Substitutions in a nanobody against a Bacillales transcriptional regulator

The target was a transcriptional regulator from Bacillales: MTRQELQKLLTKKRTNLGYTHQEIADLLGTGITRQYYGMIEKGERRPSVNIAKKLGELLGINWTVFFE

The starting nanobody, numbered sequentially rather than by an antibody scheme: EVQLVESGGGLVQPGGSLRLSCAASGFTDSILATAWFRQAPGKEREFVAESWRSGVIDYGASVVGRFTMSRDDSKNTVYLQMNSLRAEDTAVYYCAAIVRGRNGRATRYWGQGTLVTVSS

Here is the predicted structure of the unmutated complex.
């Protein structure tokens, strides 16, 4: 999956569920900023496996999409 | 509606141990993660530990190596085993859960807290 395809998928899933970047960051845990999540959503930063698994649960996606 | 009830708090000497419990009731199949936070007097609420349904377990830096989180899915209960306790661990400990609602959106629910006092 390309960076652009990943960004489109993540943005669509988040917005369909009505989350802001800040709300996702708050649910991901302490020390996670909305800016850090924003970089992941844009494909500018690859999440750790643990963050990817949390995002998979929150967004209803297979966490392995971040590593394909 | 998910309800969380903490227990196991109390007074303990430095170097001692306690085990906290957080029992969940209600629509527990919708819980994605359960966590412990704590708040000491005059301080902001601090992350302690969390366990995600996916198998992810994370600890706060101040408690790594001393606290261990576990869960019993048959009882819808999570535990926090706190070892090598220090005075700075004195706080009200809160259980929290991330719960998926009917619309697929998750929100965080909080218990009422249990007091842990570490004092000689």
């Amino acid at each position: 999956m390309t960076r652009q395809e990943l960004q489109k998928l993540l943005t669509k899933k988040r917005t369909n569920l009505g989350y802001t970047h800040q709300e996702i960051a708050d649910l991901l845990g302490t020390g996670i900023t909305r800016q850090y999540y924003g970089m992941i959503e844009k494909g500018e930063r690859r999440p750790s496996v643990n963050i990817a698994k949390k995002l998979g649960e929150l967004l209803g996606i297979n966490w392995t999409v971040f590593f394909e | 509606e998910v309800q969380l009830v903490e227990s196991g708090g109390g007074l303990v000497q430095p170097g001692g141990s306690l085990r906290l419990s957080c029992a969940a009731s209600g629509f527990t199949d919708s819980i994605l993660a359960t966590a412990w936070f704590r708040q000491a007097p005059g301080k902001e609420r601090e992350f302690v530990a969390e366990s995600w349904r996916s198998g992810v377990i994370d600890y706060g830096a101040s408690v790594v190596g001393r606290f261990t989180m576990s869960r019993d899915d048959s009882k819808n209960t999570v535990y926090l085993q706190m070892n090598s306790l220090r005075a700075e661990d004195t706080a009200v400990y809160y259980c929290a859960a991330i719960v998926r609602g009917r619309n697929g959106r998750a929100t965080r629910y909080w218990g009422q807290g249990t007091l842990v006092t570490v004092s000689s």

All structures and binding outcomes described here were computed, and none was measured.

The first variant was p.Leu32Ile/p.Asp58Glu. In the binder's CDR1 loop, Leu32 had grazed target Glu57 and Leu58, while Asp58 in CDR2 had hydrogen-bonded to target Asn50 and formed a salt bridge with Lys54. Computed binding went up, and this became the baseline, the design on which further substitutions were made. Ile32 rested against target Glu57, and Glu58 kept the aspartate's partners. Either closer packing or the longer acid could have helped.

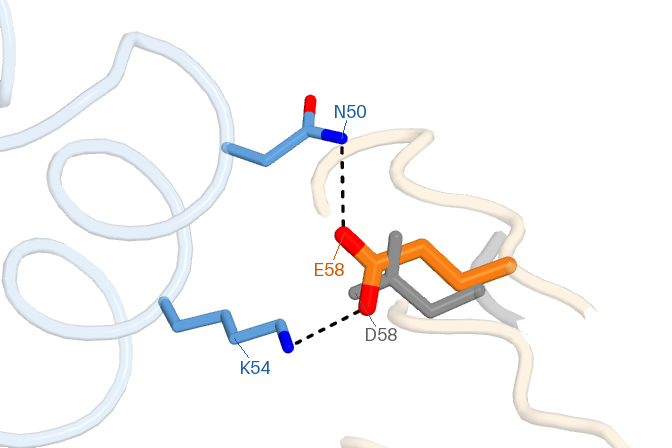
The p.Asp58Glu substitution beside target Asn50 and Lys54, with the old side chain gray, the new one orange and target residues blue. The close-ups each come from a single predicted structure, whose polar contacts are dashed; the text counts only contacts that most of the models share.

Next, p.Ile32Leu restored the original leucine where isoleucine had leaned on target Glu57. Computed binding stayed about level, and the baseline kept Ile32. Leucine lay against the same glutamate, and its similar showing suggested that the earlier gain came mainly from binder Glu58. The contacts did not show why, though a longer side chain may reach target Lys54 more comfortably.

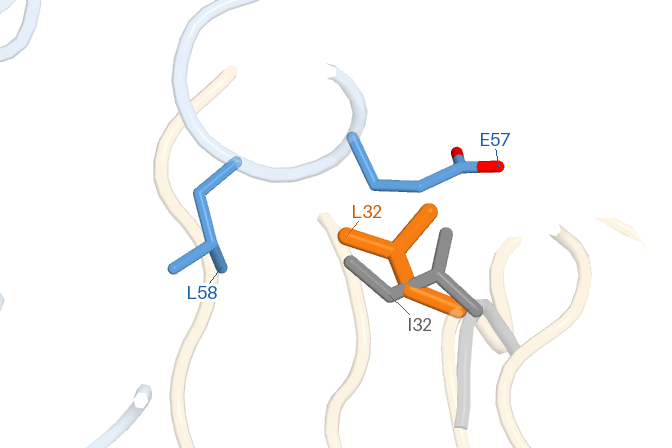
The p.Ile32Leu substitution with target Glu57 and Leu58.

In p.Trp52Gln/p.Ala106Leu, one substitution replaced the CDR2 tryptophan covering target Lys54, Glu57 and Leu58, and the other a CDR3 alanine whose backbone bonded to target Tyr19. Computed binding went down, and neither was kept. The nanobody sat differently, with Gln52 at target Leu17 and Leu106 against target Tyr19, Glu23, Asp26 and Leu27. Losing the broad ring or enlarging the alanine might have unsettled the original fit.

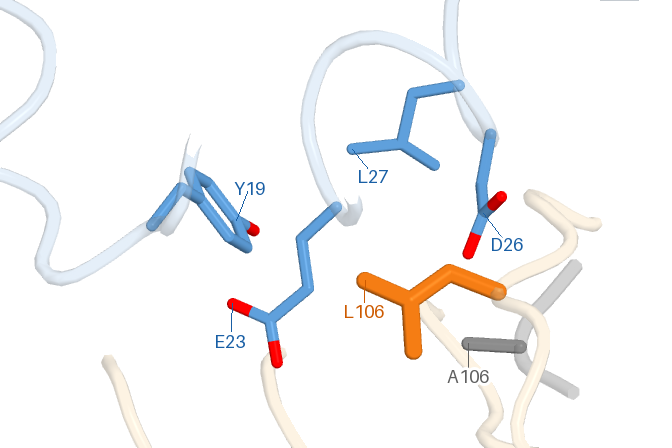
The p.Ala106Leu substitution near target Tyr19, Glu23, Asp26 and Leu27, with the old binder overlaid on the new pose.

The single substitution p.Arg108Gln altered a CDR3 arginine that had hydrogen-bonded to the backbone of target Asp26. This sent computed binding down. Glutamine found no lasting contact, perhaps because it lacked arginine's reach and its attraction to an acidic patch.

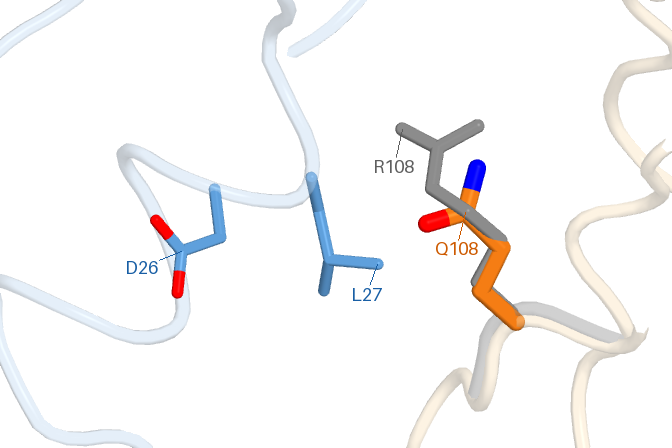
The p.Arg108Gln substitution beside target Asp26 and Leu27.

With p.Ala106Tyr, a large aromatic replaced the alanine whose backbone bonded to target Tyr19. Computed binding went down sharply. That bond survived, and the tyrosine lay against target Glu57 and Leu58, hydrogen-bonding to the Glu57 backbone. Binder Arg100 lost its own bond to that backbone, so the new contacts may have come at the cost of a more useful one.

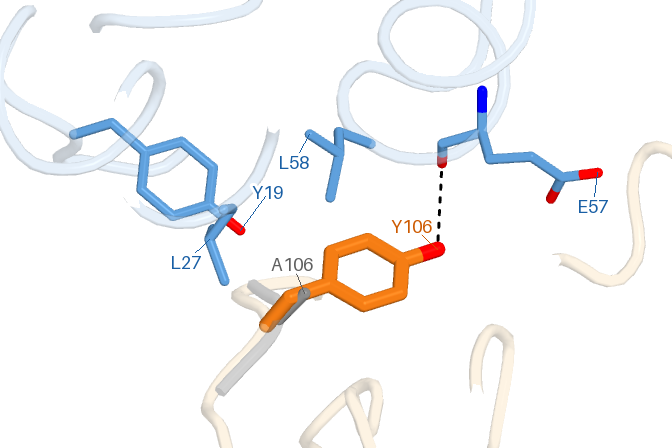
The p.Ala106Tyr substitution among target Tyr19, Leu27, Glu57 and Leu58.

Two CDR3 arginines changed in p.Arg105Trp/p.Arg108Tyr. Arg105 had bonded to the backbone of target Leu17 and Gly18, rested on Tyr19 and paired with Glu23, while Arg108 had bonded to target Asp26. Computed binding fell a long way. Trp105 still touched target Gly18, Tyr19 and Glu23 but made none of the polar links, and Tyr108 only brushed target Leu27. Although binder Arg100 gained contact with target Leu58, packing probably could not replace the lost charges and hydrogen bonds.

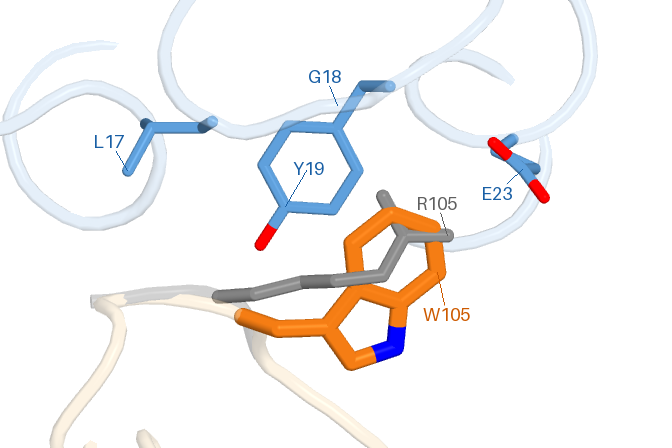
The p.Arg105Trp substitution with target Leu17, Gly18, Tyr19 and Glu23.

In CDR2, p.Val56Tyr/p.Glu58Asn replaced a valine lying against target Asn50 and Lys53 and the glutamate linked to target Asn50 and Lys54. Computed binding went down. Tyr56 met target Asn50 and Lys54, Asn58 had no stable partner, and binder Ser54 lost its hold on target Glu57. The missing salt bridge and the added bulk were both plausible causes.

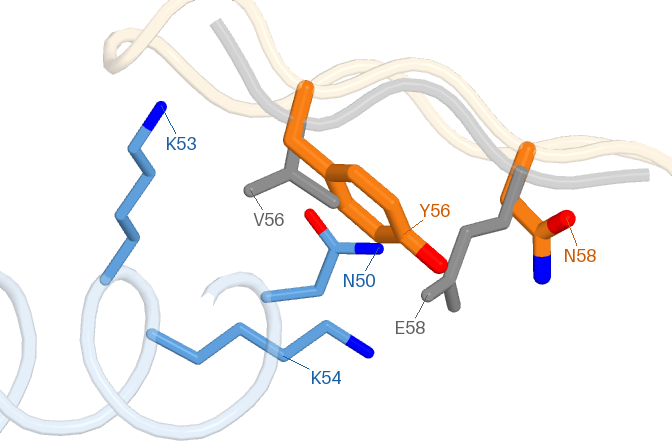
The p.Val56Tyr/p.Glu58Asn substitutions near target Asn50, Lys53 and Lys54.

The variant p.Ser54Asp/p.Gly104Ser changed a CDR2 serine that touched target Glu57 and bonded to it through the backbone, plus a CDR3 glycine skimming target Leu17, Tyr19 and Leu58. The result was lower computed binding. Asp54 lay against target Lys53 and Glu57, Ser104 stayed peripheral, and binder Ile32 lost contact with Glu57. Repulsion between the new aspartate and that glutamate was a likely reason, though the glycine's replacement could have contributed.

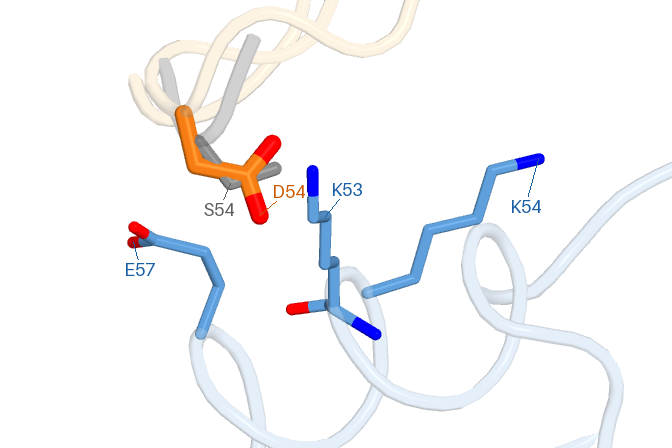
The p.Ser54Asp substitution beside target Lys53, Lys54 and Glu57.

Then came p.Arg100Tyr/p.Ala106Ser in CDR3, where Arg100 had bonded to the backbone of target Glu57 and the Ala106 backbone to target Tyr19. Computed binding went down steeply. Ser106 preserved its bond, whereas Tyr100 made no consistent contact. That pointed toward the loss of arginine, although position 106 might also tolerate little beyond alanine.

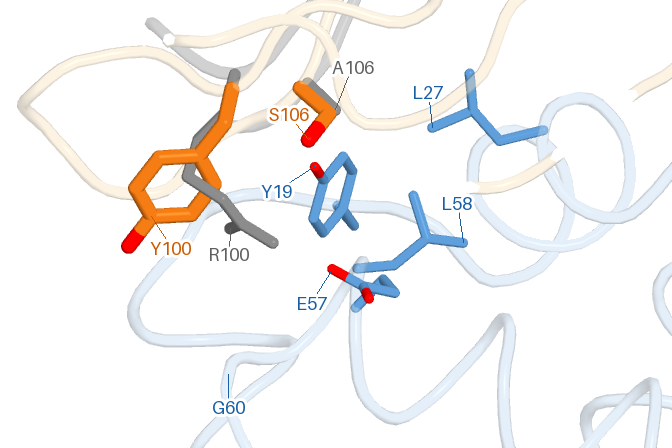
The p.Arg100Tyr/p.Ala106Ser substitutions with target Tyr19, Leu27, Glu57 and Leu58.

In p.Arg105Lys, lysine replaced the arginine that engaged target Leu17, Gly18, Tyr19 and Glu23. Computed binding went up, and Lys105 joined Ile32 and Glu58 in the baseline. It gave up the bond to target Leu17 but kept the Gly18 backbone bond and the Glu23 salt bridge, lying along Gly18 and Tyr19. A slimmer tip with the same charge may have fitted this target loop more easily.

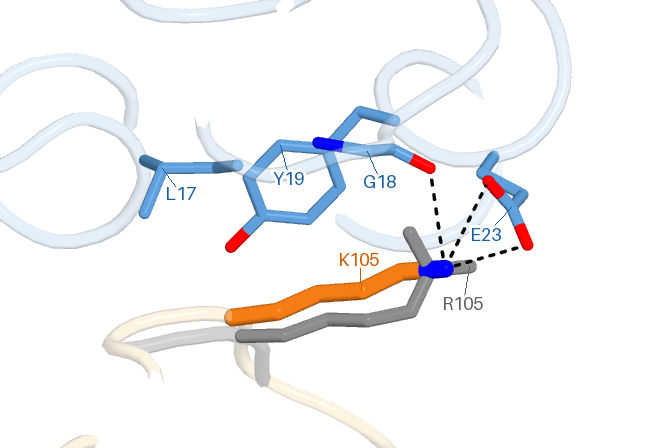
The p.Arg105Lys substitution with target Leu17, Gly18, Tyr19 and Glu23.

The pair p.Trp52Tyr/p.Asn103Tyr replaced the tryptophan over target Lys54, Glu57 and Leu58 and a CDR3 asparagine just reaching target Leu17. Computed binding dropped far below the new baseline. Tyr52 bonded to the backbone of target Leu27 and still met Lys54 and Glu57, but not Leu58, while Tyr103 remained marginal. The salt bridges from binder Glu50 to target Lys54 and binder Arg53 to target Glu57 disappeared, suggesting that tryptophan helped position its neighbors.

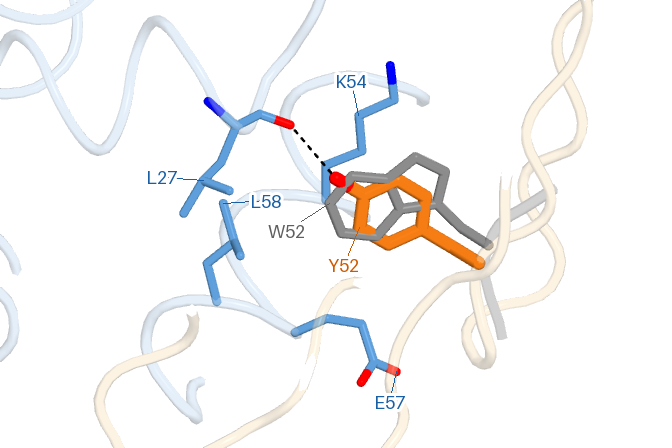
The p.Trp52Tyr substitution among target Leu27, Lys54, Glu57 and Leu58.

For p.Ser54Val/p.Asn103Ser, the outgoing serine had rested on target Glu57 and the asparagine had grazed target Leu17. Computed binding was essentially unchanged, and the baseline stood. Val54 touched target Lys53 and Glu57, and Ser103 stayed at the fringe. Position 54 seemed to have room for a modest, uncharged side chain.

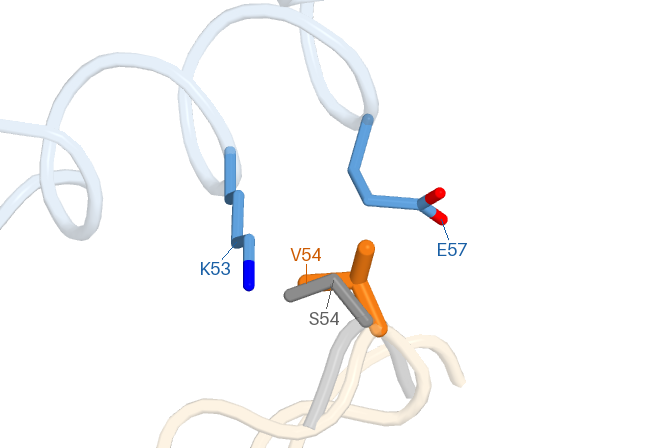
The p.Ser54Val substitution beside target Lys53 and Glu57.

The variant p.Trp52Tyr/p.Lys105Trp altered both the ring on the target helix bearing Lys54, Glu57 and Leu58 and the lysine at target Gly18, Tyr19 and Glu23. Computed binding went down heavily. The nanobody adopted another pose, with Tyr52 against target Asn16 and Leu17 and Trp105 against target Gly29. Changing two separate anchors probably left too little to hold the earlier orientation.

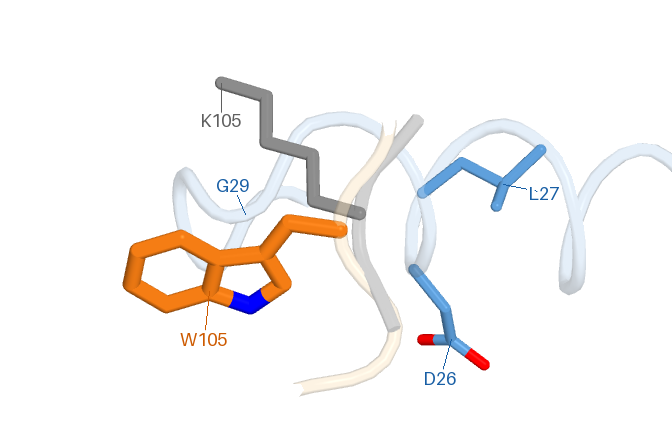
The p.Lys105Trp substitution near target Asp26, Leu27 and Gly29, with the old binder overlaid on the new pose.

With p.Ile32Ser/p.Trp52Asp, small polar residues replaced the isoleucine on target Glu57 and the tryptophan on target Lys54, Glu57 and Leu58. A large fall in computed binding followed. The nanobody could not be placed reliably, so no new contacts could be read. Removing nonpolar surface and introducing an acid near target Glu57 may both have hurt.

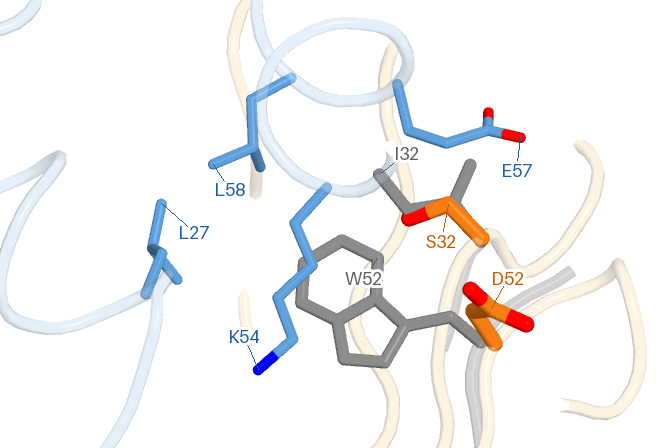
The p.Ile32Ser/p.Trp52Asp variant overlaid on the earlier design's pose, with target Leu27, Lys54, Glu57 and Leu58.

In p.Ser54Ala/p.Thr107Ser, the serine against target Glu57 changed along with a CDR3 threonine that had no regular partner. Computed binding held about steady, and neither substitution was adopted. Ala54 touched target Lys53 and Glu57, with a backbone hydrogen bond to the latter, and Ser107 brushed target Leu27. The hydroxyl at position 54 appeared dispensable.

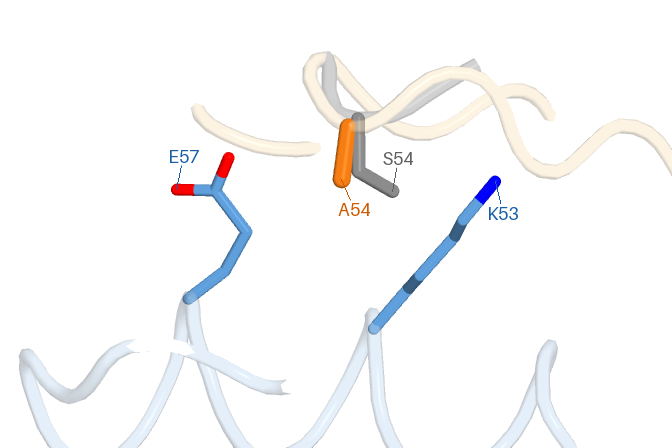
The p.Ser54Ala substitution beside target Lys53 and Glu57.

The CDR3 pair p.Ile98Tyr/p.Arg108Asn replaced an isoleucine nestled against target Leu27 and an arginine that, in this baseline, only skimmed target Asp26 and Leu27. Computed binding went down by a wide margin. Neither new residue kept hold of the target, and binder Arg53 lost its salt bridge to target Glu57. Tyrosine may have fitted poorly at the hydrophobic contact, and arginine's charge may have mattered even without a firm bond.

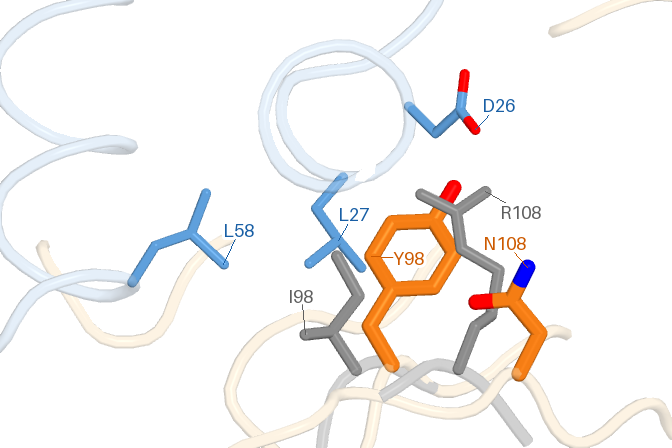
The p.Ile98Tyr/p.Arg108Asn substitutions near target Asp26, Leu27 and Leu58.

The variant p.Glu50Tyr/p.Glu58Gly removed both CDR2 acids that formed salt bridges with target Lys54. Computed binding went down. Tyr50 lay against that lysine and hydrogen-bonded to it, while Gly58 had no persistent contact. A neutral hydrogen bond probably made up only part of the lost charge pairing.

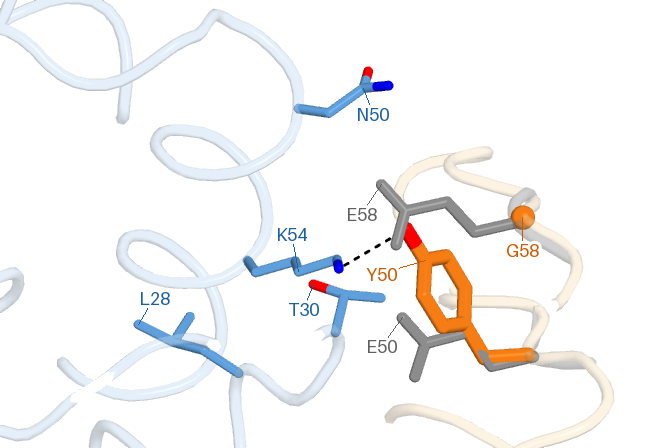
The p.Glu50Tyr/p.Glu58Gly substitutions with target Leu28, Thr30, Asn50 and Lys54.

The best design overall was p.Leu32Ile/p.Asp58Glu/p.Arg105Lys, with computed binding far above the start and a confidently predicted interface. Its sequence was: EVQLVESGGGLVQPGGSLRLSCAASGFTDSIIATAWFRQAPGKEREFVAESWRSGVIEYGASVVGRFTMSRDDSKNTVYLQMNSLRAEDTAVYYCAAIVRGRNGKATRYWGQGTLVTVSS

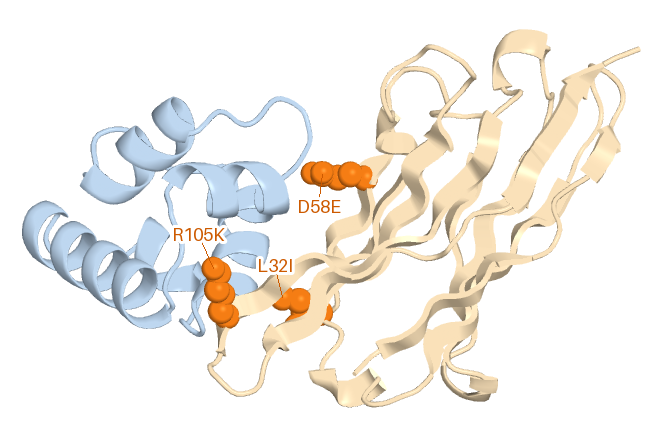
The whole final complex, with the target pale blue, the binder pale orange and the side chains of p.Leu32Ile/p.Asp58Glu/p.Arg105Lys as orange spheres.

For this target, the predictions favored a broad aromatic surrounded by complementary charges. Binder Trp52 covered target Lys54, Glu57 and Leu58, binder Glu50 and Glu58 paired with that lysine, and binder Arg53 and Arg100 paired with that glutamate. Elsewhere they favored a positive residue at binder position 105 facing target Glu23, with lysine ahead of arginine. They also favored keeping binder Ala106 small beside target Tyr19, Ile98 against target Leu27, Val56 against target Asn50 and Lys53, and Arg108 near target Asp26, though several of these preferences rested on paired substitutions.

Binder position 32 accepted isoleucine or leucine, and position 54 accepted serine, alanine or valine. The predictions argued against placing an acid beside target Glu57, neutralizing the charged contacts, shrinking binder Trp52, or putting bulky aromatics at the CDR3 contact positions.